Designing a minibinder for a Galdieria VOC domain-containing protein

Target sequence: MKANLDHIVINAFDVDILLRFYSDLLEFPSVRLTEWRQGKVPFPSVRLNEETIIDLFPAKLWKGESNVVRDSTTLNVNHFCITLAKTDWNYLVKKLAQHNINPESGPKVLFGAKGNGTSIYIRDPENNLVELRYYED

Starting binder: SPLSEEEKRERIRAEQRRYLAALRSLRESFERHLAETGDPDDYAKFYAAALATTRRFQRRVREILAQ

Co-folded model of the target and the binder:
Amino acid sequence: MKANLDHIVINAFDVDILLRFYSDLLEFPSVRLTEWRQGKVPFPSVRLNEETIIDLFPAKLWKGESNVVRDSTTLNVNHFCITLAKTDWNYLVKKLAQHNINPESGPKVLFGAKGNGTSIYIRDPENNLVELRYYED
Amino acid sequence: SPLSEEEKRERIRAEQRRYLAALRSLRESFERHLAETGDPDDYAKFYAAALATTRRFQRRVREILAQ
Repeated sequence: MKANLDHIVINAFDVDILLRFYSDLLEFPSVRLTEWRQGKVPFPSVRLNEETIIDLFPAKLWKGESNVVRDSTTLNVNHFCITLAKTDWNYLVKKLAQHNINPESGPKVLFGAKGNGTSIYIRDPENNLVELRYYED
Repeated sequence: SPLSEEEKRERIRAEQRRYLAALRSLRESFERHLAETGDPDDYAKFYAAALATTRRFQRRVREILAQ
């Protein structure tokens, strides 16, 4: 069986704070942002490439009255990884340093989908662990 | 003494409301500064405050659940 990852969904407490991180800082284009602000769609996304997006669920879509413990605790997902071209990875590493955003870990050489790659680990403002990696060509 | 499950839920709901208000306040303050100056703001301070606020919220939830 073969598959591709189409998207992941972040249960956001504040979508706009996450947009500042993923769209403004990391420079991933927004998807349906204008439509979301107009109330035409229930959530915006950010785009990683032509095949993959990250959905940002506003609290009203996922925060329930009946399971506040689950809504307030971390799920069984440790992190997610975004692959970048080496030049874009180097650019973002420099930009993060300019904003005093230090990686929690790395640079390190670690095994990934295409074999060994170079990774850093950063936190978004809602404390999700994000791995940024590149592969040598 | 140990908290009941309902008491834990009530305290966590209060922490969630406080957290949401804190994030909204930080975001509105950053947006106001950016609009007033017209220049890129020092995103580093906003990022650090947001992350610290999130970690405090998560720590408070863990403390409540441990009781």

All structures and binding outcomes here are predictions from modelled interfaces, not measurements.

Step 1. Does Q16M/F30R, on the binder's first helix, make binding stronger or weaker? Prediction: neither; about equal. Gln16 hydrogen-bonds to target Ser72, whereas Met16 packs against target Phe13, Lys63, Asp71 and Ser72. Arg30 keeps little of Phe30's contact with target Arg20. Gains and losses may cancel. The starting binder remains the incumbent, the best design so far, on which each step builds.

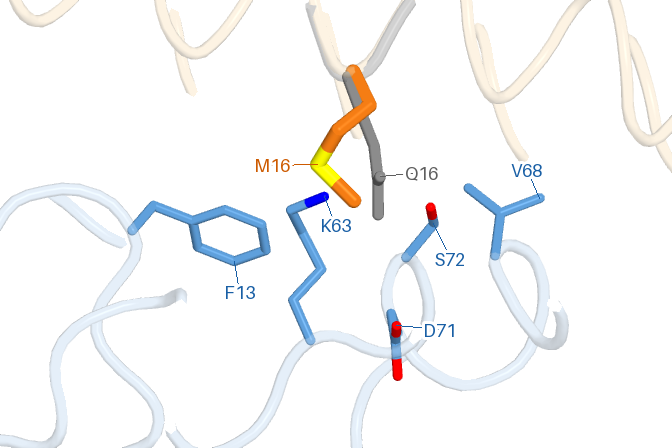
Q16M near target Phe13, Lys63 and Ser72, with the old side chain gray, the new one orange and target residues blue. These views use one predicted model apiece and draw its polar contacts as dashes; the description keeps to bonds found in a majority of the models.

Step 2. Is E31D/Y43R a gain-of-binding variant? Prediction: no, it loses binding. Asp31 on helix 1 gains a salt bridge to target Arg20. On helix 2, however, Tyr43 lies against target Leu25, His99 and Ile101, while Arg43 keeps only His99 and approaches positively charged target Lys95. Lost hydrophobic packing and repulsion probably outweigh the bridge.

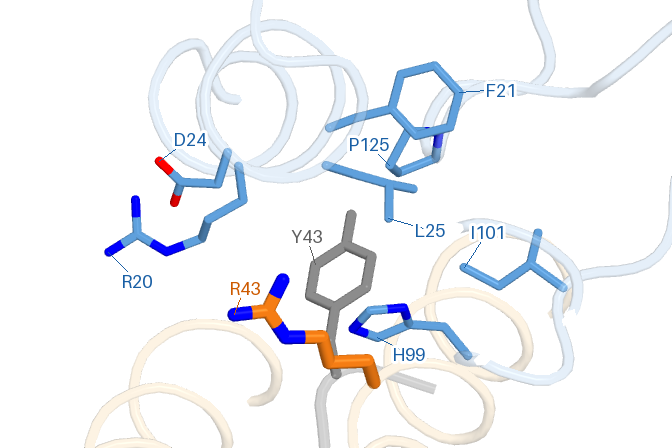
Y43R near target Leu25, His99 and Ile101.

Step 3. Is L20E/T54S an upgrade over the incumbent? Prediction: yes, it's an upgrade. Glu20 on helix 1 preserves Leu20's contact with target Phe13 and adds a salt bridge to target Lys63. Ser54 on helix 2, like threonine, hydrogen-bonds to the backbone of target Pro125. The new charge pair is the likelier cause, though neither substitution is tested alone. Both carry forward.

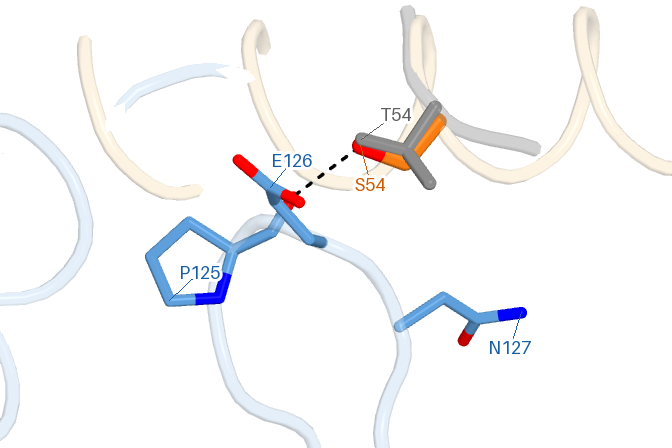
T54S near target Pro125, Glu126 and Asn127.

Step 4. Pick the word for binding with R17D/F30Y: stronger or weaker? Prediction: stronger. On helix 1, Arg17 has no steady partner, but Asp17 joins Glu20 in pairing with target Lys63. Tyr30 rests on target Arg20 as phenylalanine did. Swapping a positive charge for a negative one near the lysine plausibly explains the gain, and both substitutions join the incumbent.

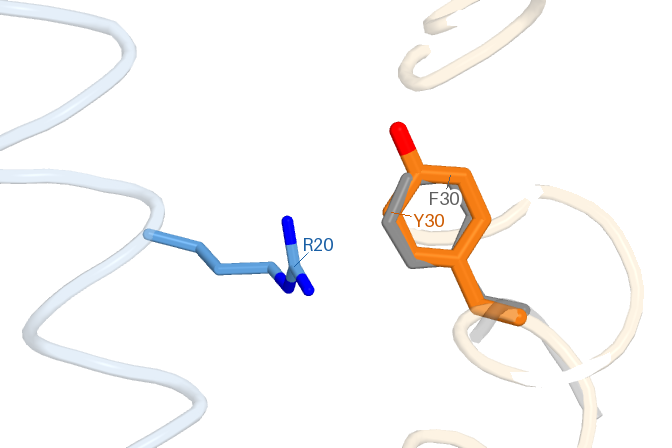
F30Y beside target Arg20.

Step 5. Should R13F/A44P/R55K count as gaining binding? Prediction: no, binding is neutral. On helix 1, Phe13 reaches target Val69, where Arg13 only grazed target Gly64 and Glu65. On helix 2, Pro44 keeps alanine's contact with target His99. Lys55 gives up Arg55's salt bridge to target Glu104 and hydrogen bond to Asn127, but escapes the like charge of target Arg123, perhaps an even trade.

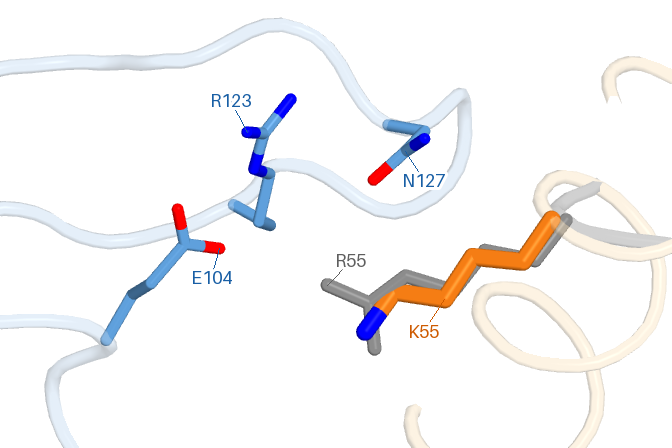
R55K near target Glu104, Arg123 and Asn127.

Step 6. Does R13F/F46L improve on the incumbent? Prediction: no, it's a sideways move. This time the binder's Phe13 finds no lasting contact, so its reach to target Val69 looks unreliable. Leu46 on helix 2 packs against target Ile17 as Phe46 did, suggesting that an aromatic ring is dispensable there.

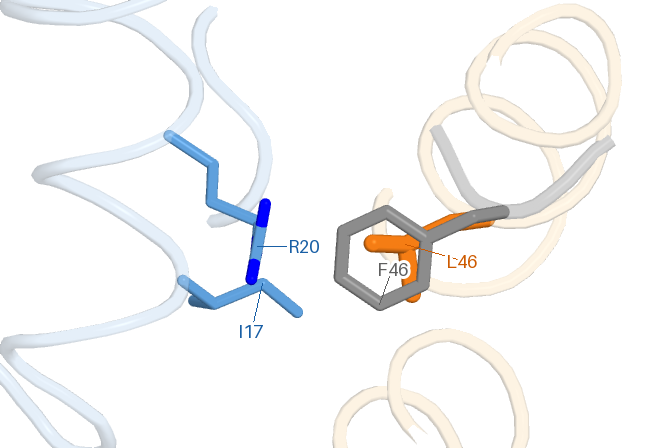
F46L near target Ile17 and Arg20.

Step 7. Is binding stronger or weaker with R27A/L65R? Prediction: about equal. Shortening Arg27 on helix 1 removes its salt bridge to target Asp14, leaving only contact with target Ile17. At the end of helix 2, Arg65 bridges to target Asp71, where leucine merely brushed target Thr73. One charge pair may compensate for the other.

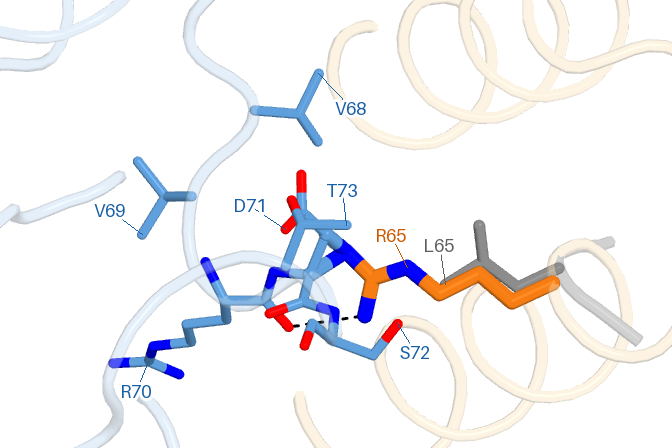
L65R near target Asp71 and Thr73.

Step 8. Does E20Y/Y47Q gain binding? Prediction: no, it loses a great deal. Tyr20 touches target Phe13 but forfeits the Lys63 salt bridge. On helix 2, Gln47 retains Tyr47's hydrogen bond to the backbone of target Arg123, yet no longer reaches target Phe21 and Ile101. Both the lost charge and the lost ring could contribute.

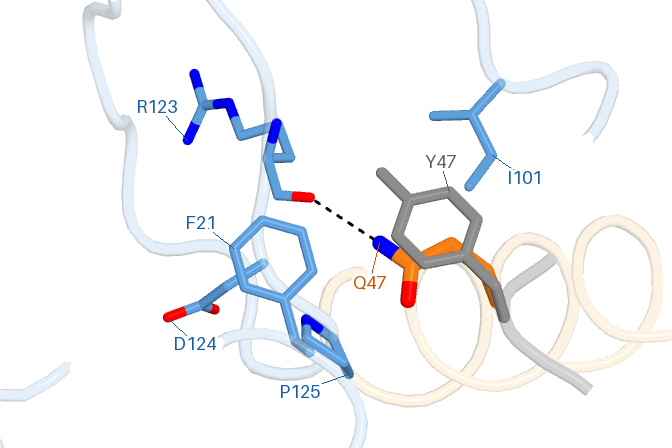
Y47Q near target Phe21, Ile101, Arg123 and Pro125.

Step 9. Is Y47I/L51F/R55Y, all on helix 2, an upgrade? Prediction: no, it's a steep downgrade. Ile47 keeps only target Pro125 among tyrosine's partners and cannot donate its hydrogen bond. Phe51 retains leucine's contact with target Arg123 but loses Asn127, and Tyr55 abandons arginine's polar bonds. Since Lys55 was tolerated in step 5, suspicion falls mainly on position 47.

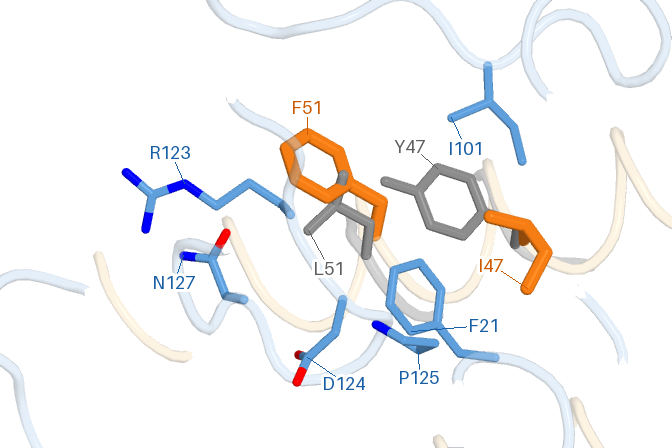
Y47I/L51F near target Phe21, Ile101, Arg123, Pro125 and Asn127.

Step 10. Which describes binding with R13W/Y19I/F46L, stronger or weaker? Prediction: stronger. On helix 1, Trp13 settles against target Gly64, which arginine only skimmed, and Ile19 takes over tyrosine's contact with target Phe13. Leu46 loosens its hold on target Ile17, while the binder's Ala50 and Leu51 gain contacts with target Pro125. A broad ring may suit the exposed backbone at glycine, but credit cannot be separated. All three carry forward.

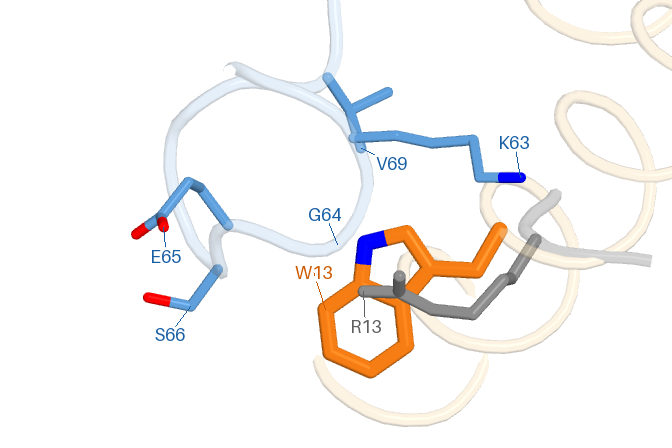
R13W near target Lys63, Gly64 and Glu65.

Step 11. Is W13K/A50Y a gain-of-binding variant? Prediction: no, it loses binding heavily. Lys13 trades tryptophan's packing for a positive charge near target Lys63. Tyr50 on helix 2 meets target Ile17 and Pro125, as alanine did, but its bulk may pry the surfaces apart: the binder's Leu51 loses its backbone hydrogen bond to Pro125, and its Tyr30 and Glu31 leave target Arg20.

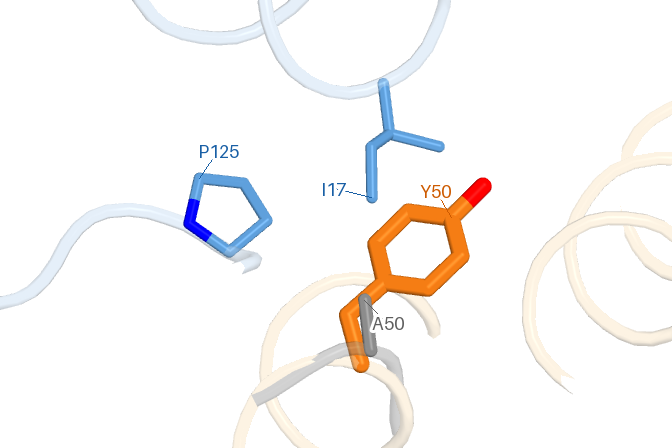
A50Y near target Ile17 and Pro125.

Step 12. Does E20V/E31D/F57I beat the incumbent? Prediction: no, it's a downgrade. Val20 exchanges the salt bridge to target Lys63 for contact with target Phe13, and Ile57 on helix 2 loses Phe57's contact with that same ring. Asp31 bridges to target Arg20 as Glu31 now does, so the other substitutions are likelier causes.

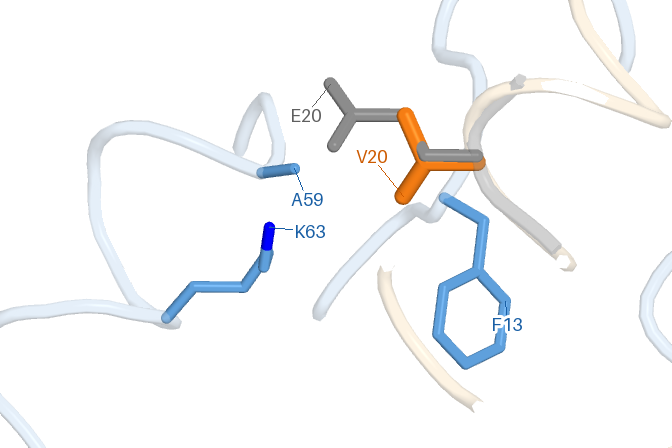
E20V near target Phe13, Ala59 and Lys63.

Step 13. Does Q16L/E20R make binding stronger or weaker? Prediction: weaker. Leu16 adds target Trp62 to glutamine's current partners, Phe13 and Lys63. Arg20 packs against target Phe13 and Ala59 but turns attraction to Lys63 into repulsion, which probably outweighs the added packing.

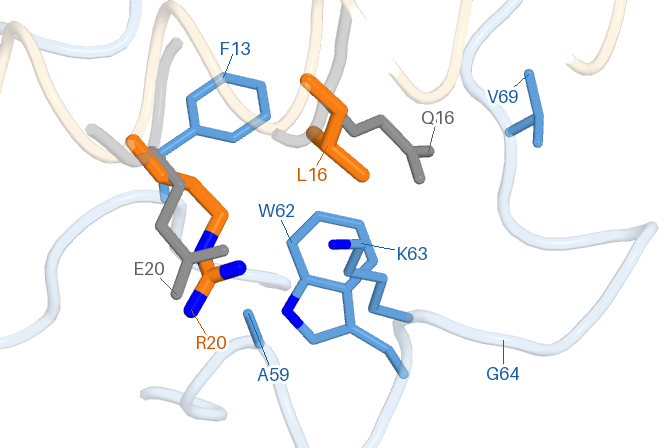
Q16L/E20R near target Phe13, Ala59, Trp62 and Lys63.

Step 14. Should E20F/Y43S be considered a gain in binding? Prediction: no, it is a large loss. Phe20 spreads over target Phe13, Ala59, Trp62 and Lys63 but cannot form glutamate's salt bridge. Ser43 appears too short to reach Tyr43's partners, target Leu25 and His99. The new packing does not seem to repay these losses.

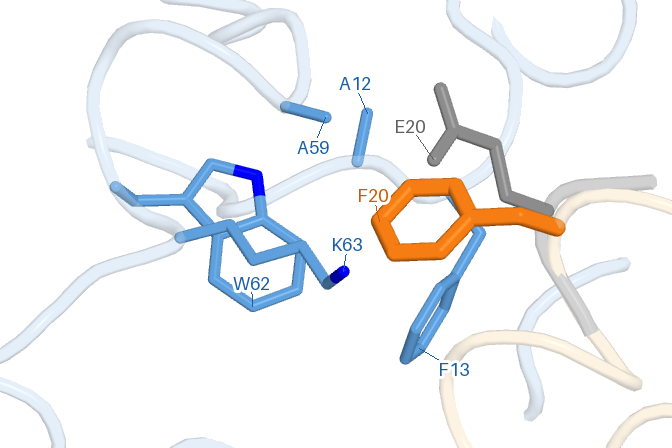
E20F near target Phe13, Ala59, Trp62 and Lys63.

Step 15. Is I19S/E31D an upgrade? Prediction: no, it's a sideways move. Ser19 still touches target Phe13 despite being smaller and polar, and Asp31 preserves the salt bridge to target Arg20. Both positions appear tolerant.

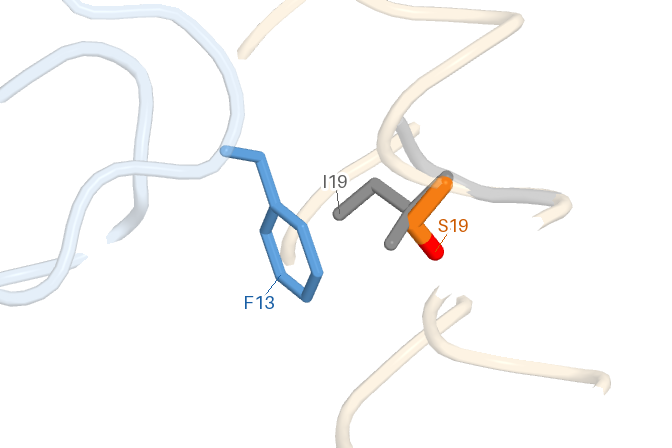
I19S beside target Phe13.

Step 16. Pick the word for binding with Q16L/Y43L: stronger or weaker? Prediction: much weaker. Leu16 again adds contact with target Trp62, while Leu43 keeps target His99 but loses Leu25. Hydrophobicity alone may not replace tyrosine's reach, although Leu16 also appears in step 13 and could share the blame.

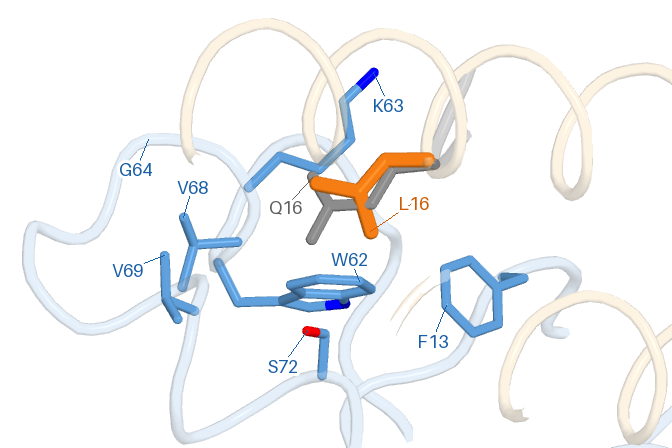
Q16L near target Phe13, Trp62 and Lys63.

Step 17. Does I12F/I19V/S54R gain binding? Prediction: no, it loses binding sharply. On helix 1, Phe12 extends isoleucine's contact with target Val69 to Val68, and Val19 stays on target Phe13. Arg54 reaches target Phe13 and Asn127 and shifts serine's hydrogen bond from the backbone of target Pro125 to that of Glu126. The contacts do not clearly explain the loss, though arginine may crowd this loop.

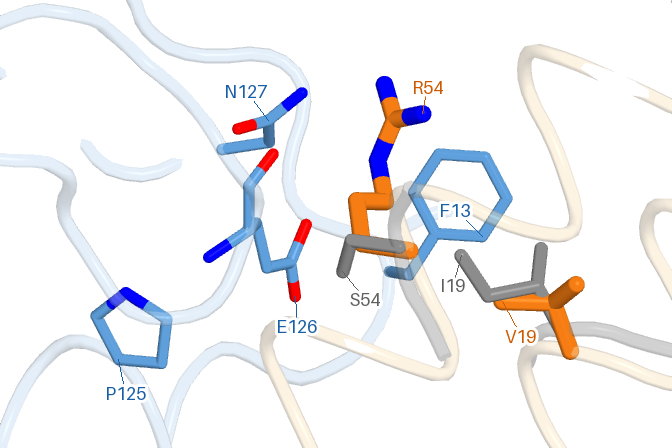
S54R/I19V near target Phe13, Pro125, Glu126 and Asn127.

The best design overall comes from step 10 and carries R13W/R17D/Y19I/L20E/F30Y/F46L/T54S. It is predicted to bind far better than the starting binder, with a confidently modelled interface.

Final binder: SPLSEEEKRERIWAEQDRIEAALRSLRESYERHLAETGDPDDYAKLYAAALATSRRFQRRVREILAQ

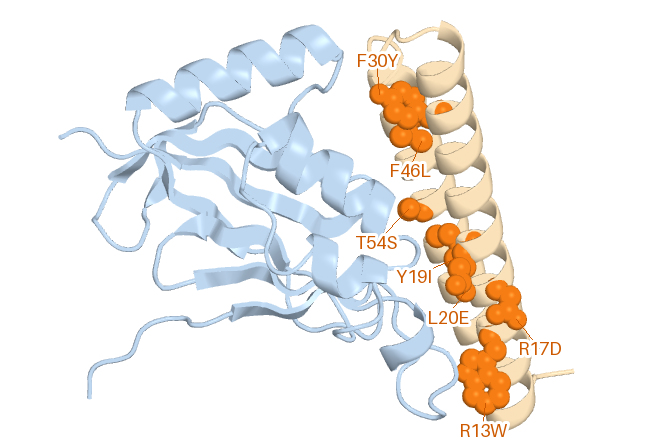
The final complex, with the target pale blue, the binder pale orange and side chains that differ from the start as orange spheres.

On helix 1, the predictions favor acidic residues at binder positions 17 and 20, facing target Lys63. Tryptophan at 13 accompanies a gain and Phe57 on helix 2 helps cover target Phe13, while position 19 is forgiving. Binder Arg27 and an acid at 31 complement target Asp14 and Arg20, respectively.

On helix 2, they favor tyrosine at 43, against target Leu25 and His99, and at 47, where it combines packing on target Phe21 and Ile101 with a hydrogen bond to the Arg123 backbone. Near target Pro125 they favor small side chains: alanine at 50 and a hydroxyl-bearing residue at 54.

Because substitutions always come in combination, these preferences are inferences. The predictions argue against positive charge near target Lys63, trading binder Glu20 for hydrophobic packing, replacing Tyr43 or Tyr47 with nonaromatic residues, and adding bulk at 50 or 54.